Target, the C-deglycosylation enzyme beta subunit from Bacillota: MFAKHMYNPDGFKNTVVNDEIVGFQFDMRIQYYRGVTLSIIRNIEVEVDGEAYQREDIRFTVNGETFTLEEMRTVIDNRWLFGQFATVTVMKQGGLKTGAHHIKCTQTIAPSYMPMILVHPGEYDFEIR

Starting antibody Fv, with heavy (HC) and light (LC) chains each numbered sequentially: VH: EVQLQQSGAELVRPGALVKLSCKASGFTLTYYFIHWVKQRPEQGLELIGWIYPYNGTTIYDPKFQDKASITADTSSNTAYLQLSSLTSEDTAVYYCARPFIIDDIYWGQGTTLTVSS VL: DIKMTQSPSSMSASLGESVTITCKASRDIEEPVSWYQQKPWKSPKTLIYYAELLEDGVPSRFSGSGSGQDYSLTISSLESDDTATYYCLQHYTFRFTFGSGTKLELK

Predicted starting complex, target first:
Amino acid sequence: MFAKHMYNPDGFKNTVVNDEIVGFQFDMRIQYYRGVTLSIIRNIEVEVDGEAYQREDIRFTVNGETFTLEEMRTVIDNRWLFGQFATVTVMKQGGLKTGAHHIKCTQTIAPSYMPMILVHPGEYDFEIR
Amino acid sequence: EVQLQQSGAELVRPGALVKLSCKASGFTLTYYFIHWVKQRPEQGLELIGWIYPYNGTTIYDPKFQDKASITADTSSNTAYLQLSSLTSEDTAVYYCARPFIIDDIYWGQGTTLTVSS
Amino acid sequence: DIKMTQSPSSMSASLGESVTITCKASRDIEEPVSWYQQKPWKSPKTLIYYAELLEDGVPSRFSGSGSGQDYSLTISSLESDDTATYYCLQHYTFRFTFGSGTKLELK
């Protein structure tokens, strides 16, 4: 059950800080057969309704800690476990419009014990309410 | 619907070469490990190896290193298992599978290979 | 390479009983172990993945447990349809290895 759903269907929403919509967020599980240390996560790419977002606008939250993708490069003491939801926040003033959307999120990881990088896109239809 | 459709049964002579296919539908083969598994009559399951089609990386169990060649054609969404220098020990059912990502784990229906002298 | 030592190799049991099949890994592999059921002339069917997670559509009388080196599959309330061969698989390393199988027959 857990491993079959990349996205949390209830986790798509605009992100509010101090009564302002500063972006949008969603939860996802790692697309790999086991958990990983954050430093092996090479990239998280987000495209919503055909619009791609910049690497610098991505925030990754797991185990109560939030990182930029660049900060994750040196994180060796935090892990994203198999089946665990992490939250991805995309910084975008005003967030997403109410209504139906389509996301494509691509995970790129480079485990040191594998002879290659692994790339996994996932697509999902969701609503913002 | 997610499906792995394997090619039909093969009857071949010793020393021949055979290429078995595994066509994916309902998902894009490129981003998934595809495994090949051998099962001789009344024997257990043996991993032959796998391919990651995104970049063509293959990993083989050592006992199959000189027997098997695993490839994929992402444009046709199909993985292949080539077996060379066939002997009676290669008589088996061969399965392809997608077992190790969050999406559902799927087995193909199997291809029976018979090597007869 | 990691060996998965599966036991027993075969067993008989009565309808309604509980049975347990075990796999011991040659080293600590945390939890990425799956369990398969195979009936004659059919493809293997996933029962359990990641040691304890039940595959969709599999009855809850199947359960998995374990960590480290020791893993088990338990089948409670045996039914005649449970006659099959059962395999474990470790996927902790990229060279996955299967257990040798357990043939289960109902008396």

All structures and binding effects described here were computed, not measured.

## Round 1

HC Phe33Met, HC Ile102Val and LC His91Tyr were together predicted to be advantageous, and the variant became the working design. In CDR-H3, the smaller Val102 kept target Gln31 and exchanged His5 and Arg29 for His120. HC Met33 stayed against target Met114 and Met116 but left Leu118, while LC Tyr91 met target Tyr33 as the histidine had. New contacts elsewhere with target Pro115 and Tyr33 suggested a closer overall fit.

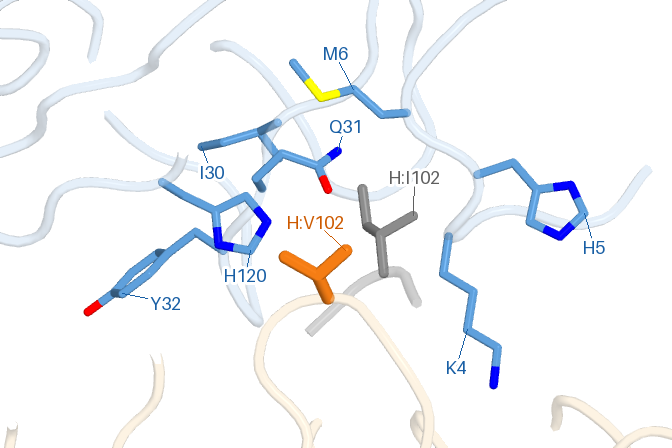
HC Ile102Val, with the old side chain gray, the new one orange, and target residues including His5, Gln31 and His120 blue. Here and below, any dashes link polar atoms that lie close in one sampled model; only those that persist from model to model count as bonds in the text.

## Round 2

HC Pro99Tyr, Ile101Phe and Asp103Glu came out ahead in the prediction and were carried forward. HC Ile101 had touched target Tyr32 and made a backbone hydrogen bond with Tyr33; the broader phenylalanine lay against both tyrosines and Leu118. HC Asp103 had only grazed target Lys4, whereas the longer glutamate hydrogen-bonded to target His120. Either gain could have contributed. HC position 99 had no lasting contact before or after.

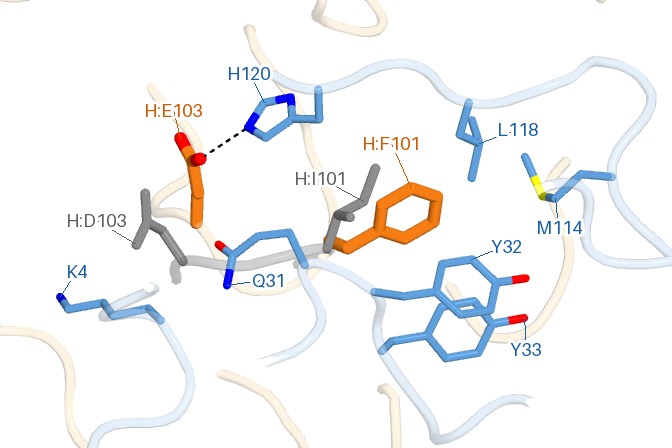
HC Ile101Phe and Asp103Glu with target Tyr32, Tyr33, Leu118 and His120.

## Round 3

The combination of HC Asn55Ser, Phe100Trp and Asp104Pro with LC Glu55Asp was predicted to be beneficial and entered the working design. HC Trp100 kept the packing against target Leu118 and His120 and added a hydrogen bond to the Gln31 backbone, which a phenylalanine ring cannot donate. This may have outweighed losing the salt bridge from HC Asp104 to target Lys4. Position 55 was peripheral in both chains.

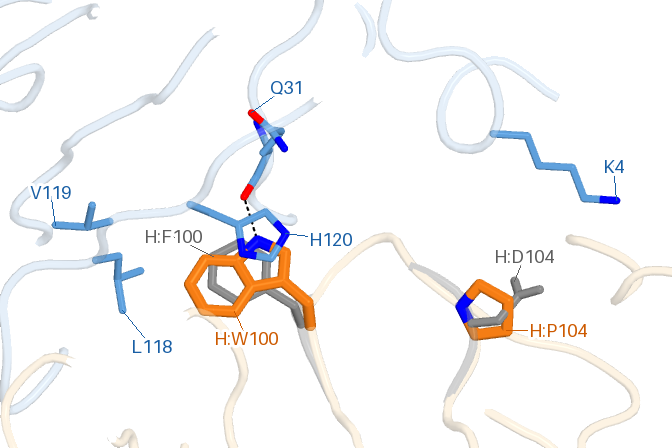
HC Phe100Trp and Asp104Pro with target Lys4, Gln31, Leu118 and His120.

## Round 4

HC Tyr54Leu and Phe101Ile with LC Leu54Thr and Tyr92Asp were predicted to be severely damaging and were discarded. HC Ile101 held target Tyr32 and Tyr33 but lost Met114 and Leu118, while HC Leu54 still reached target Val119. LC Thr54 lost a backbone hydrogen bond to target Lys4, and LC Asp92 lost bonds to target Tyr33 and Arg34. The cost could not be assigned to one change.

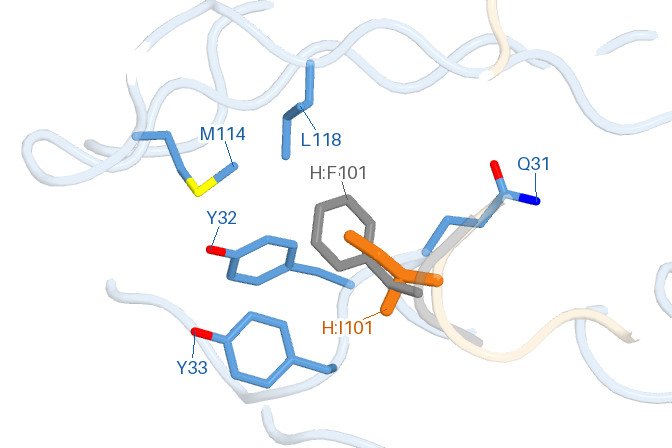
HC Phe101Ile with target Tyr32, Tyr33, Met114 and Leu118.

## Round 5

HC Thr28Asp with LC Leu53Phe and Tyr92Asp was predicted to be neutral, so the working design stood. HC position 28 stayed off the target, and LC Phe53 only brushed target Phe2, Ala3 and Lys4. LC Asp92 again gave up the bonds to target Tyr33 and Arg34, suggesting that their loss alone did not explain round 4.

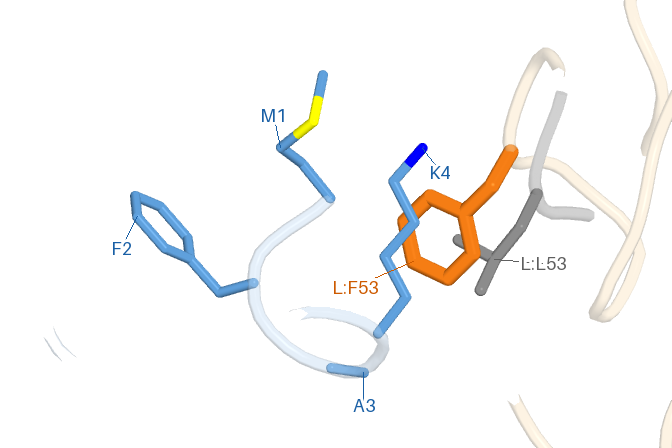
LC Leu53Phe with target Phe2, Ala3 and Lys4.

## Round 6

HC Tyr52Phe with LC Tyr91Ser and Phe94Leu came out level in the prediction and was not adopted. Lacking the hydroxyl, HC Phe52 lost an apparently dispensable hydrogen bond to the target Val119 backbone but stayed on Met116. LC Leu94 preserved the nonpolar contact with target Met114 and Pro115, and LC position 91 remained marginal.

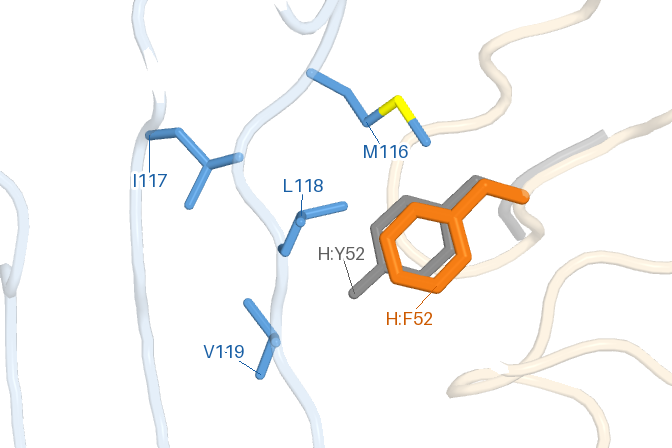
HC Tyr52Phe with target Met116 and Val119.

## Round 7

With HC Tyr32Ala and LC Tyr49Phe, Leu54Pro and Asp56Trp, the variant was expected to be a weaker binder and was dropped. The short HC Ala32 no longer reached target His120. Target Lys4 lost both its hydrogen bond with the LC Leu54 backbone and its salt bridge with LC Asp56. New contacts, LC Phe49 on target Phe2 and LC Trp56 on target Met1, apparently did not compensate.

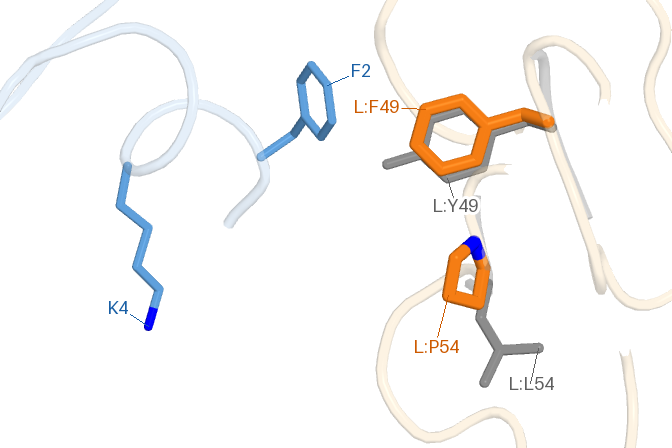
LC Tyr49Phe and Leu54Pro with target Phe2 and Lys4.

## Round 8

HC Tyr31Asp, Tyr32Pro and Met33Asn came out far behind in the prediction and were set aside. The variant could not be placed reliably on the target, so its contacts were unknown. The replaced CDR-H1 residues had covered target Met116, Val119, His120 and Pro121. Small polar side chains plausibly suited this largely nonpolar stretch poorly, and proline may have distorted the loop.

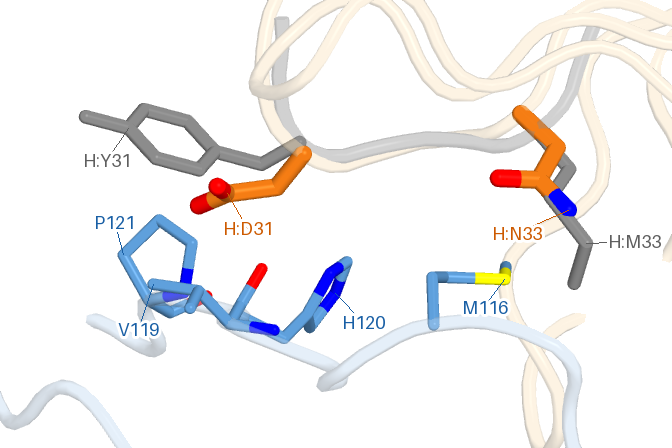
HC Tyr31Asp and Met33Asn, laid onto the earlier design's pose, with target Met116, Val119, His120 and Pro121.

## Round 9

HC Tyr32Ile and Thr57Val with LC Tyr49Leu and Leu54Ile were predicted to be deleterious and were not kept. HC Ile32 still touched target His120, HC Val57 retained target Pro115 and Met116, and LC Leu49 gained target Phe2. LC Ile54, however, lost the backbone bond to target Lys4. That loss or the missing ring at HC position 32 may have mattered.

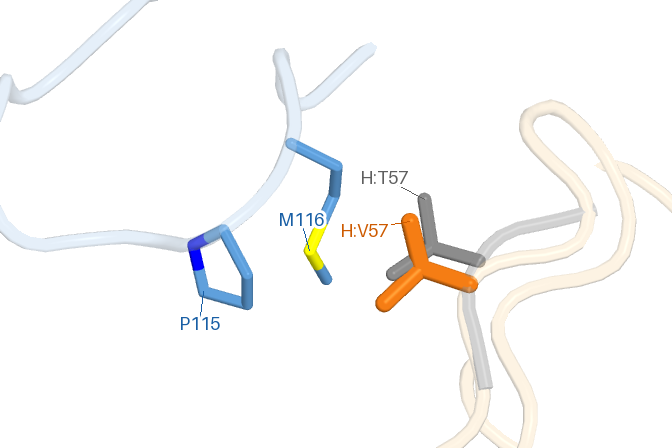
HC Thr57Val with target Pro115 and Met116.

## Round 10

HC Tyr31Glu, Tyr52Trp and Tyr54Phe were expected to give a much weaker binder, leaving the working design unchanged. HC Glu31 kept its backbone bond to target His120 but lost Val119, which HC Phe54 still touched. HC Trp52 gained packing on target Val119 and bonded to the Ile117 backbone instead, while HC Trp50, Thr57 and Ile59 lost contacts with target Pro115 or Met116. Charge beside a nonpolar patch and crowding within CDR-H2 were both plausible causes.

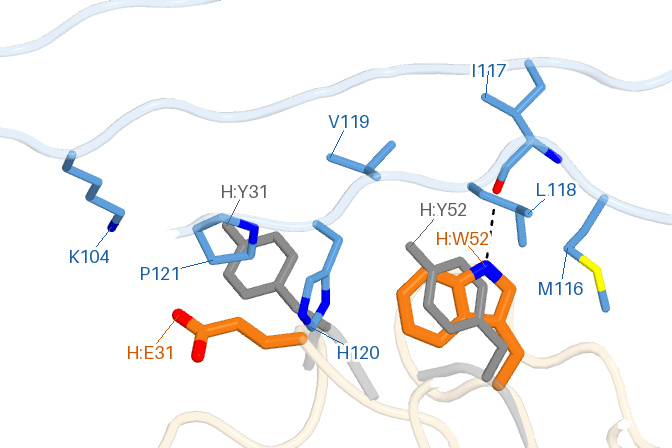
HC Tyr31Glu and Tyr52Trp with target Met116, Ile117, Val119 and Pro121.

## Round 11

HC Tyr54Trp and Phe101Tyr with LC Tyr50Ser were predicted to be tolerated, without gain, and were not adopted. HC Trp54 stayed on target Val119, while LC Ser50 gave up target Phe2 and a bond to the Tyr33 backbone. HC Tyr101 lost target Met114 and Leu118 just as isoleucine had. This hinted that an aromatic ring against target Tyr32 and Tyr33 mattered more than those outer contacts.

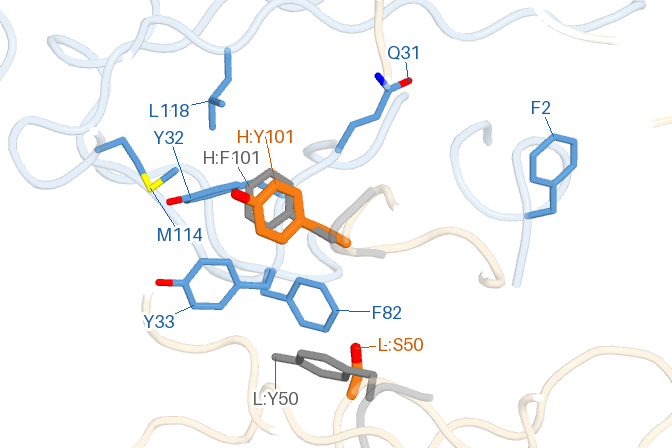
HC Phe101Tyr and LC Tyr50Ser with target Phe2, Tyr32, Tyr33 and Phe82.

## Round 12

HC Tyr31Glu, Tyr32Leu and Tyr52Arg were predicted to be strongly deleterious and were discarded. No dependable model of the complex emerged. The three tyrosines had lain against target Met116, Val119, His120 and Pro121, so replacing their rings and introducing two charges probably spoiled the match to that surface.

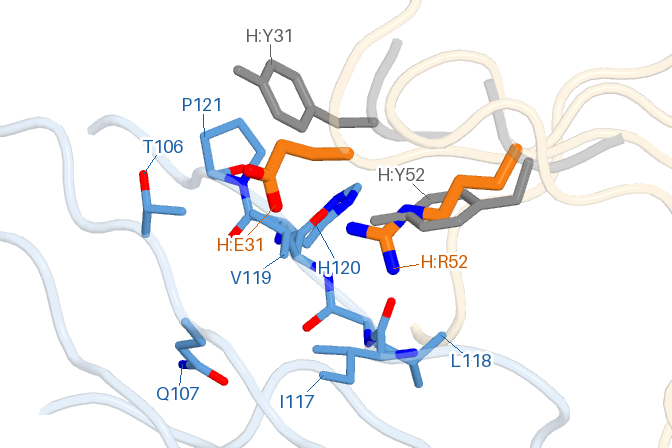
HC Tyr52Arg and Tyr31Glu, laid onto the earlier design's pose, with target Ile117, Val119, His120 and Pro121.

## Round 13

For HC Val102Ile with LC Tyr49Arg and Phe94Leu, the predicted effect was neutral, and the working design stood. HC Ile102 kept target Met6, Tyr33 and Phe82 and traded Gln31 and Tyr32 for Phe2, remaining in hydrophobic surroundings. LC Arg49 made no persistent contact, and LC Leu94 again covered target Met114 and Pro115.

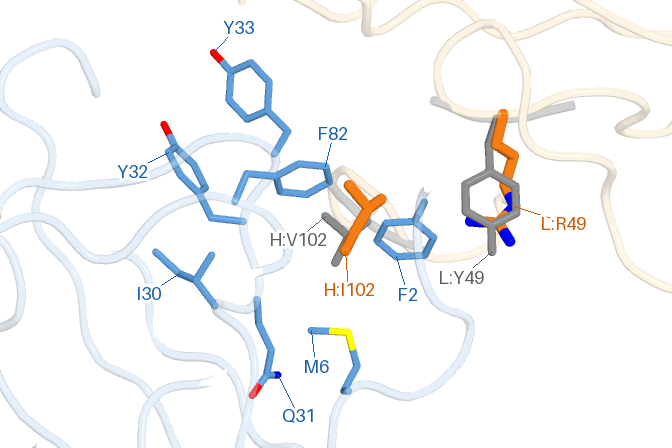
HC Val102Ile and LC Tyr49Arg with target Phe2, Met6, Tyr33 and Phe82.

## Round 14

HC Trp100Phe and Phe101Leu with LC Pro32Val and Tyr91Glu came out behind in the prediction and were dropped. HC Phe100 touched target Gln31 but could not bond to its backbone, and HC Leu101 kept only target Tyr32 and Tyr33. The LC contacts were unchanged, pointing tentatively to the lost hydrogen bond or the lost ring at HC position 101.

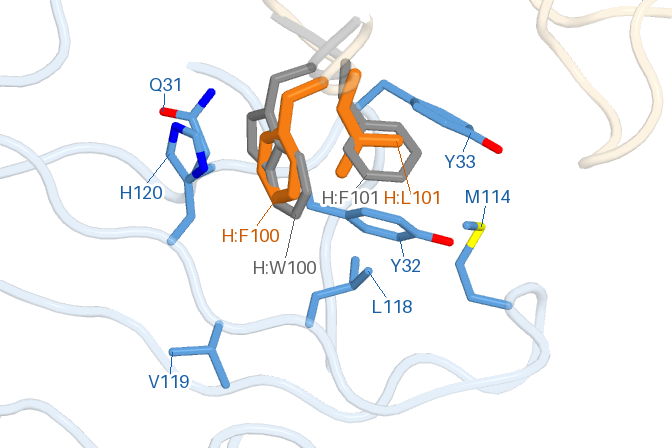
HC Phe101Leu and Trp100Phe with target Gln31, Tyr32, Tyr33 and Leu118.

## Round 15

HC Phe101Asp and Val102Thr with LC Leu53Lys were predicted to be highly damaging and were not kept. HC Asp101 touched only target Gln31 and Tyr32, and HC Thr102 merely skimmed target Ile30 and Phe82. LC Lys53 gained target Phe82, but the binder shifted and lost hydrogen bonds to target His120 and Tyr33. The polar loop tip was probably too costly to bury among aromatic residues.

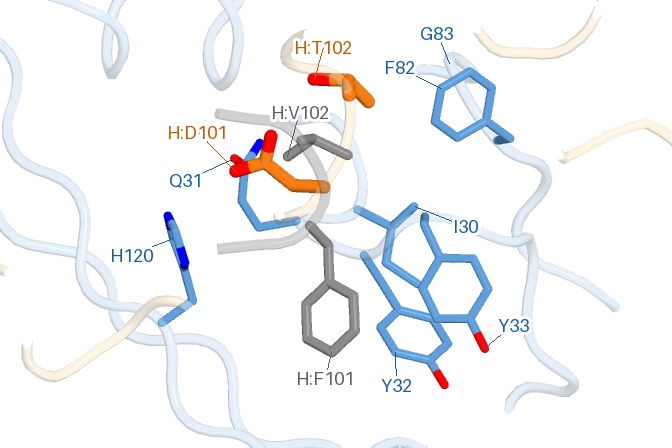
HC Val102Thr and Phe101Asp with target Ile30, Gln31, Tyr32, Tyr33 and Phe82.

## Final design

The best design carried the changes from rounds 1, 2 and 3 and was expected to be a much stronger binder than the start, with a confidently modelled interface.

Final sequence: VH: EVQLQQSGAELVRPGALVKLSCKASGFTLTYYMIHWVKQRPEQGLELIGWIYPYSGTTIYDPKFQDKASITADTSSNTAYLQLSSLTSEDTAVYYCARYWFVEPIYWGQGTTLTVSS VL: DIKMTQSPSSMSASLGESVTITCKASRDIEEPVSWYQQKPWKSPKTLIYYAELLDDGVPSRFSGSGSGQDYSLTISSLESDDTATYYCLQYYTFRFTFGSGTKLELK

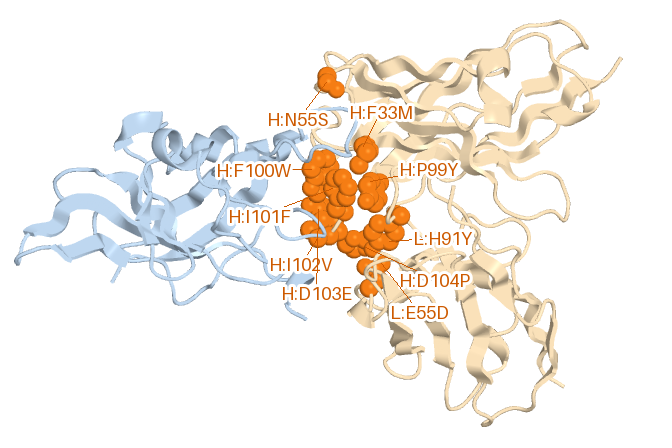
The whole final complex, with the target pale blue, the binder pale orange and side chains that differ from the start as orange spheres.

The predictions favored a hydrophobic CDR-H3 tip flanked by hydrogen bonds, although no change was tested alone. This meant an aromatic ring at HC position 101 against target Tyr32 and Tyr33, and valine or isoleucine at HC position 102 against target Met6 and Phe82. On either side, HC Trp100 bonded to the target Gln31 backbone and HC Glu103 to target His120.

Along target Met114 to Pro121, they favored tyrosines at HC positions 31 and 32, tyrosine or phenylalanine at HC position 52, and phenylalanine or leucine at LC position 94. LC Leu54 and Asp56 held target Lys4, and every variant replacing that leucine fell behind. LC positions 50, 91 and 92 appeared more permissive. The predictions disfavored combinations that put an acid at HC position 31, removed the ring at HC position 32 or 101, placed tryptophan or arginine at HC position 52, or made the CDR-H3 tip polar.